# Fitting a nanobody to a DUF1071 protein

The surface this nanobody covers is a patch of helices and loops in the N-terminal half of a DUF1071 domain-containing protein from Cyanobacteriota. It mixes basic and polar side chains with aromatic and aliphatic ones.

Target sequence: MGAWSIKQIESALSRPLPQQLLGSKPRKNKKTGETVHLPYVPWHQANRVLSKYAPGWQGRVTDTKQIGDELVLTYALTIPTSEGDVTREATGSEKLNCGSYGETAANAESQAFRRAAARFGLGLYLYDK

Starting nanobody: EVKLVESGGGLVQPGGSLRLSCAASGSASSLFYMGWYRQTPGKQRDLVADIDSGGRAVYGDSVKGRFTISRDNTKNTVYLQMNSLKPEDTAVYYCYGLDGKLGEYWGQGTQVTVSS

Both chains are numbered sequentially, without an antibody numbering scheme. Every structure and binding outcome here is a computed prediction, with no measured affinity behind it.

At the start, CDR1 lies over the target's R15–P18 loop, CDR2 runs from target W4 to P16, and CDR3 reaches target Q20, L21, R48 and K52. The framework meets the target's N-terminus. Each trial mutates the template, meaning the best nanobody so far.

## Trial 1: Positions 50, 58 and 100

D50→Y/V58→A/G100→T is predicted to destabilize the complex severely, leaving no reliable binding arrangement. In the template, CDR2's D50 forms a salt bridge with target R15 and a hydrogen bond with target Y53. V58 rests against target W4, S11, A12 and R15, while CDR3's G100 only grazes the surface. Tyrosine removes a complementary charge and alanine shrinks a nonpolar contact, but their effects cannot be separated from the threonine's.

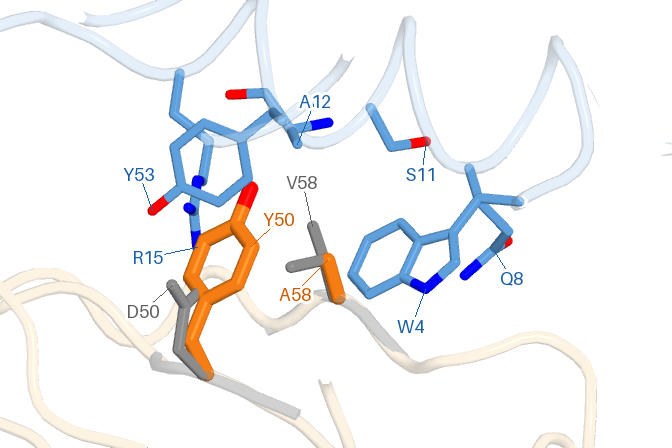
D50→Y/V58→A laid onto the template's pose, with old side chains in gray, new ones in orange and target W4, Q8, S11, A12, R15 and Y53 in blue. Dashes in these pictures mark polar contacts in a single prediction; the text goes by what most predictions agree on, which may be fewer bonds.

## Trial 2: Position 52

With D52→V, the complex is predicted to be much less stable. This CDR2 aspartate sits at the margin of target R15 and P16. Valine makes closer contact with R15, while the nanobody's R56 loses touch with P16. An acid near the arginine may offer electrostatic attraction that a nonpolar contact cannot replace.

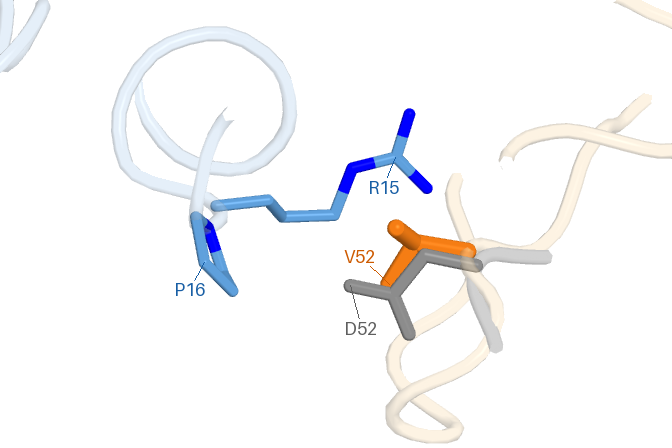
D52→V beside target R15 and P16.

## Trial 3: Position 98

L98→E is predicted to stabilize the complex. The CDR3 leucine has no lasting contact with the target, whereas glutamate forms a salt bridge with target K52. The nanobody's D50 now pairs with that lysine too. The likely benefit is a flexible acid within reach of a positive charge. This variant becomes the template.

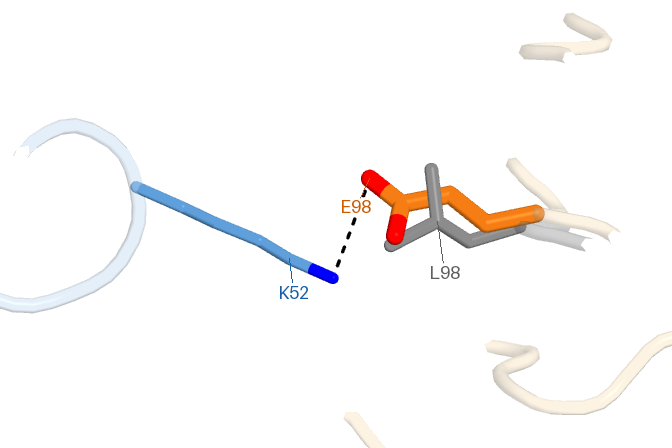
L98→E beside target K52.

## Trial 4: Positions 53, 56 and 98

Together, S53→K/R56→L/E98→L are predicted to destabilize the complex. Position 53 in CDR2 stays clear of the target. Leucine at 56 keeps its backbone hydrogen bond and contact with target R15 but loses P16. Leucine at 98 leans against target K52, and neither it nor D50 forms a salt bridge there. Undoing the previous gain plausibly explains the decline, though the other mutations may contribute. The template keeps E98.

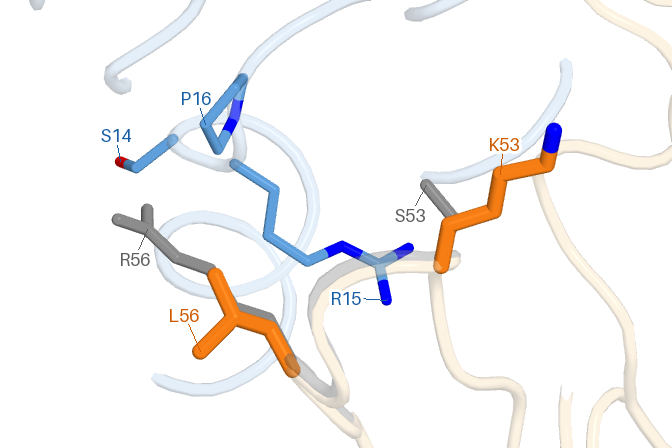
R56→L and S53→K near target S14, R15 and P16.

## Trial 5: Positions 33, 56 and 100

Y33→F/R56→K/G100→Q leaves predicted stability essentially unchanged. Phenylalanine in CDR1 keeps the tyrosine's contact with target R15 but loses P18, and lysine at 56 holds R15 while releasing P16. Glutamine at 100 settles against target P18 and Q20, and the nanobody's L102 trades target R48 for P18. Gains and losses may cancel, or each may be small. The mutations are not carried forward.

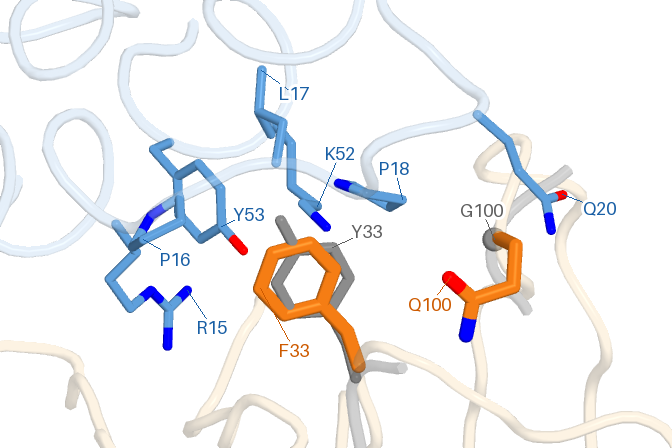
Y33→F and G100→Q, with target R15–P18, Q20, K52 and Y53.

## Trial 6: Positions 33, 51 and 59

A large predicted destabilization follows Y33→L/I51→W/Y59→L, and the nanobody cannot be placed with confidence. In the template, Y33 covers target R15 and P18, I51 brushes R15, and Y59 hydrogen-bonds to target Q8 through its backbone. Leucine could in principle keep that backbone bond. Bulky tryptophan might distort CDR2, but this trial does not isolate a cause.

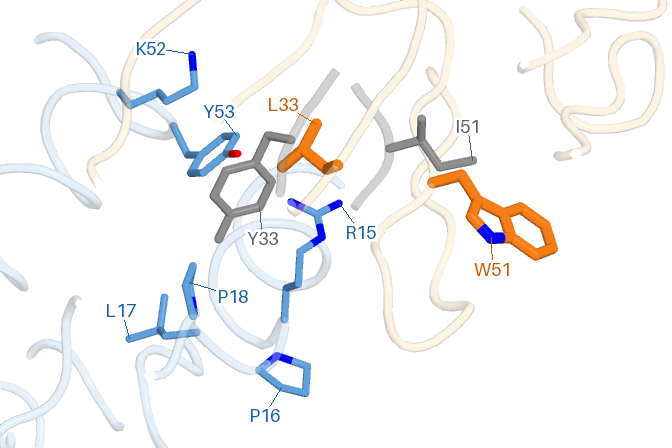
Y33→L and I51→W, with target R15–P18, K52 and Y53.

## Trial 7: Position 54

G54→D is predicted to have little effect on the stability of the complex. Neither glycine nor aspartate at this CDR2 position engages the target, although framework D46 picks up a contact with target M1. Extra negative charge seems to offer little without a partner in reach, and the template keeps its glycine.

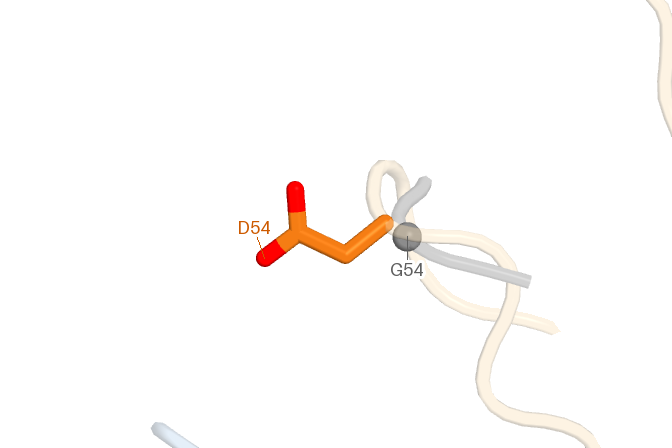
G54→D, with no target residue close enough to be drawn.

## Trial 8: Position 58

V58→I is predicted to destabilize the complex strongly. Like valine, isoleucine touches target W4, A12 and R15, but it loses S11 and reaches Y53. That exchange does not readily explain so large an effect. The extra methyl group may fit poorly with the nanobody seated as it is in this template.

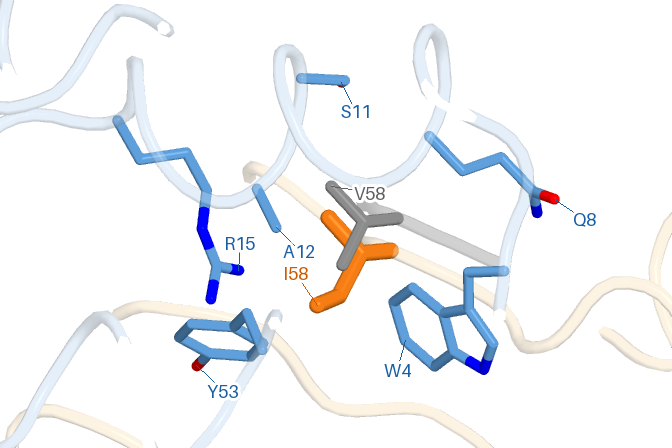
V58→I among target W4, Q8, S11, A12, R15 and Y53.

## Trial 9: Position 56

For R56→G, the prediction is a sharply destabilized complex. The backbone hydrogen bond to target R15 survives, but the side-chain contacts with target R15 and P16 vanish. Both lysine and leucine preserved the R15 contact in variants that fared less badly. This suggests that position 56 needs a substantial side chain lying along the target's arginine; glycine may also loosen CDR2.

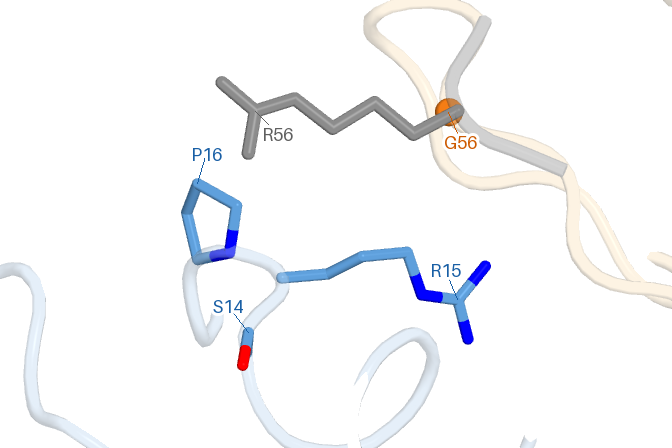
R56→G near target S14, R15 and P16.

## Trial 10: Positions 33, 50 and 98

The combination Y33→W/D50→T/E98→Y is predicted to destabilize the complex greatly and yields no dependable model of binding. It removes D50, which pairs with target R15 and K52, and E98, which also pairs with K52. It also enlarges the ring that lies over target R15 and P18. Lost charge pairing is a plausible cause, with crowding another possibility.

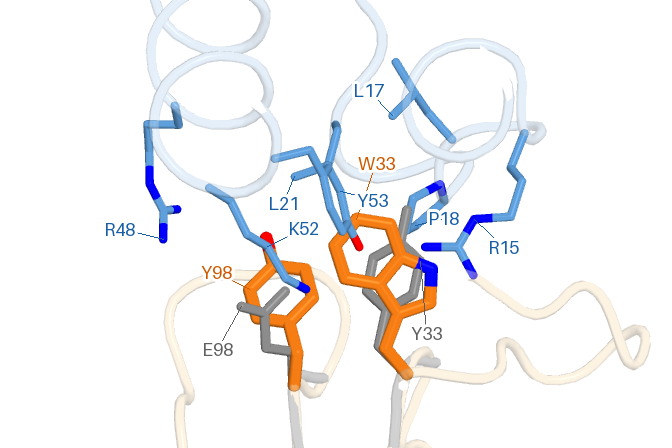
Y33→W and E98→Y laid onto the template's pose, with target R15, L17, P18, L21, R48, K52 and Y53.

## Trial 11: Position 100

G100→P is predicted to destabilize the complex. Glycine only skims target P18, Q20 and L21, whereas proline presses against P18 and L21. Meanwhile the nanobody's L102 loses target L21 and R48, and Y33 loses target R15. Because glutamine was accommodated in trial 5, the difficulty may be proline's constrained backbone, which could shift CDR3.

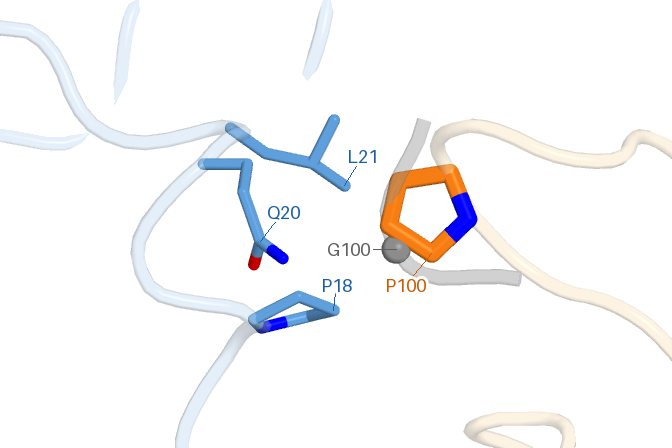
G100→P beside target P18, Q20 and L21.

## Trial 12: Positions 32, 33 and 53

Predicted stability falls steeply with F32→N/Y33→I/S53→T, and the docking becomes uncertain. The template's F32 lies against target L17 and P18, Y33 meets R15 and P18, and S53 makes no sustained contact. Replacing both CDR1 rings at once may leave too little surface against this target loop, but no single mutation can be blamed.

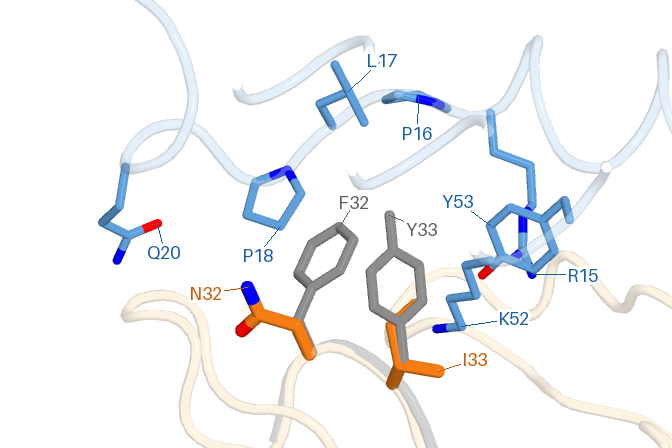
Y33→I and F32→N laid onto the template's pose, with target R15–P18, Q20, K52 and Y53.

## Trial 13: Position 50

D50→Q alone is predicted to destabilize the complex drastically, with no trustworthy binding geometry remaining. Aspartate forms salt bridges with target R15 and K52 and a hydrogen bond with target Y53. Glutamine can still form hydrogen bonds, but it is longer and neutral. Taken with the tyrosine and threonine variants, this points to a need for a compact acid here.

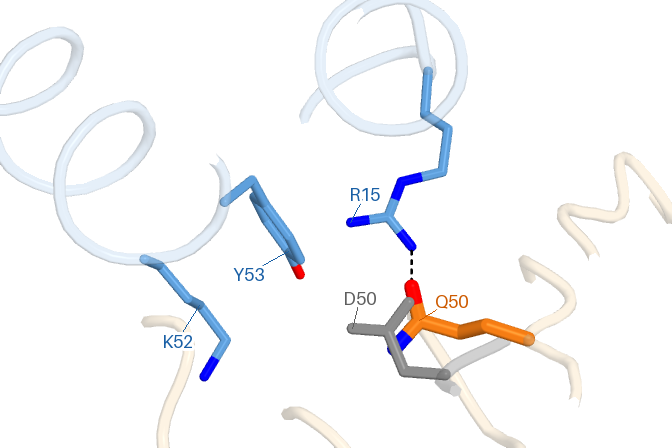
D50→Q among target R15, K52 and Y53.

## Trial 14: Positions 51, 96 and 102

I51→Y/Y96→F/L102→F is predicted to leave the complex heavily destabilized and its arrangement unresolved. In the template, I51 lies at the fringe of target R15, Y96 hydrogen-bonds to target K52, and L102 nestles against target L21, Q45 and R48. Phenylalanine at 96 lacks tyrosine's hydroxyl, and the other mutations add bulk. Any could matter, though both variants with an aromatic at 51 fare badly.

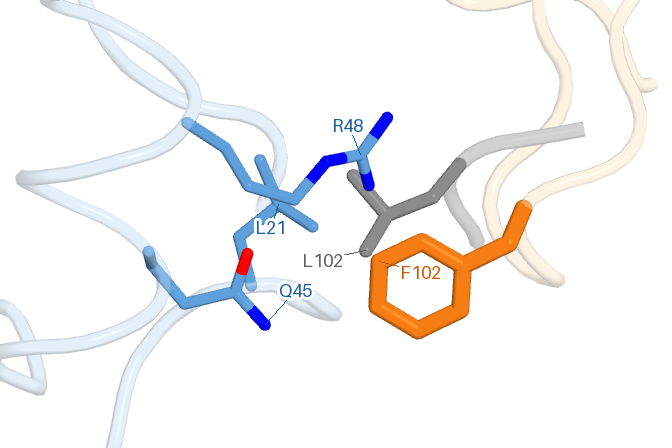
L102→F laid onto the template's pose, with target L21, Q45 and R48.

## Trial 15: Position 102

L102→G makes the predicted complex less stable. Leucine in CDR3 contacts target L21, Q45 and R48, while glycine keeps no persistent hold on the target. The leucine probably helps by burying nonpolar surface, including that of L21 and the hydrocarbon portions of the longer polar side chains.

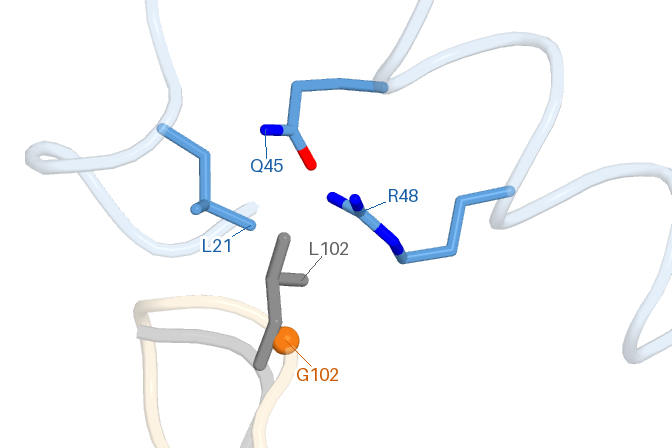
L102→G beside target L21, Q45 and R48.

## Trial 16: Positions 32, 33 and 58

F32→Y/Y33→I/V58→I is predicted to stabilize the complex. Tyrosine at 32 keeps target P18, gives up L17 and adds a hydrogen bond to the backbone of P16. Isoleucine at 33 retains R15 but not P18, and isoleucine at 58 exchanges target W4 for Q8 while holding S11, A12 and R15.

The nanobody also shifts on the surface. Its D52 moves against target R15, and framework Y37 and Q44 engage target M1. D50 loses its bonds to target K52 and Y53, and L47 leaves Y53.

V58→I was strongly unfavorable alone, and Y33→I appeared in the unfavorable trial 12. The new seating may be what accommodates them, so the gain belongs to the combination. It becomes the template.

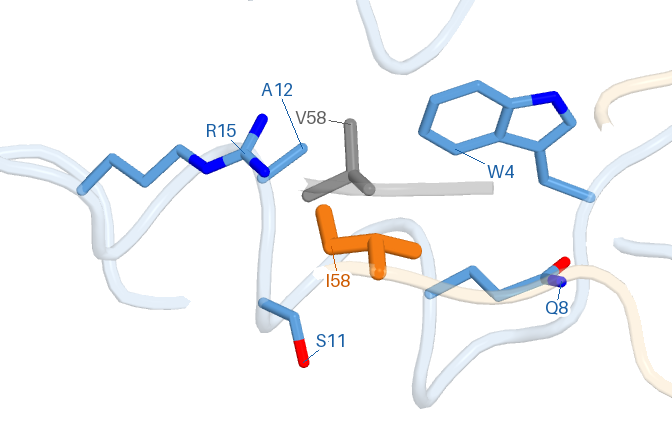
V58→I among target W4, Q8, S11, A12 and R15.

## The resulting nanobody

The best design overall carries F32→Y/Y33→I/V58→I/L98→E. Its complex is predicted to be far more stable than the starting one, and its interface is modelled with confidence.

Final nanobody: EVKLVESGGGLVQPGGSLRLSCAASGSASSLYIMGWYRQTPGKQRDLVADIDSGGRAIYGDSVKGRFTISRDNTKNTVYLQMNSLKPEDTAVYYCYGEDGKLGEYWGQGTQVTVSS

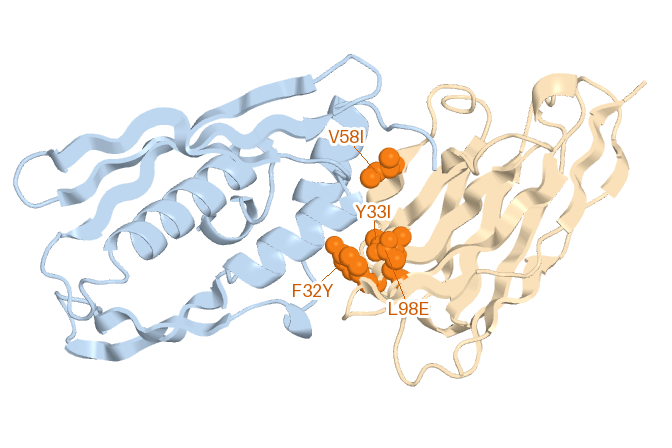
The whole final complex, with the target in pale blue, the nanobody in pale orange and the side chains that differ from the start as orange spheres.

## What this target wants from a binder

The predictions chiefly favor acids placed directly against target R15 and K52. In the final model, the nanobody's D50 and D52 form salt bridges with R15. E98 and E104 pair with K52, supported by a hydrogen bond from Y96, and E98 also hydrogen-bonds to target Y53.

Around these charges, the models favor close side-chain contact: a long residue at 56 along the target's R15–P16 loop, and leucine at 102 against target L21, V49 and K52. Y32, I33 and I58 are favored as a set, with an aromatic hydrogen-bond donor on the target loop and branched aliphatic residues flanking R15. Framework Y37, Q44, L47 and W106 cover the target's N-terminus.

The predictions argue against neutralizing 50, 52 or 98, cutting 56 or 102 down to glycine, placing proline at 100, or using isoleucine at 58 on its own. Aromatics at 51 are suspect, though never tested singly. An acid at 54, out of the target's reach, brings no predicted benefit.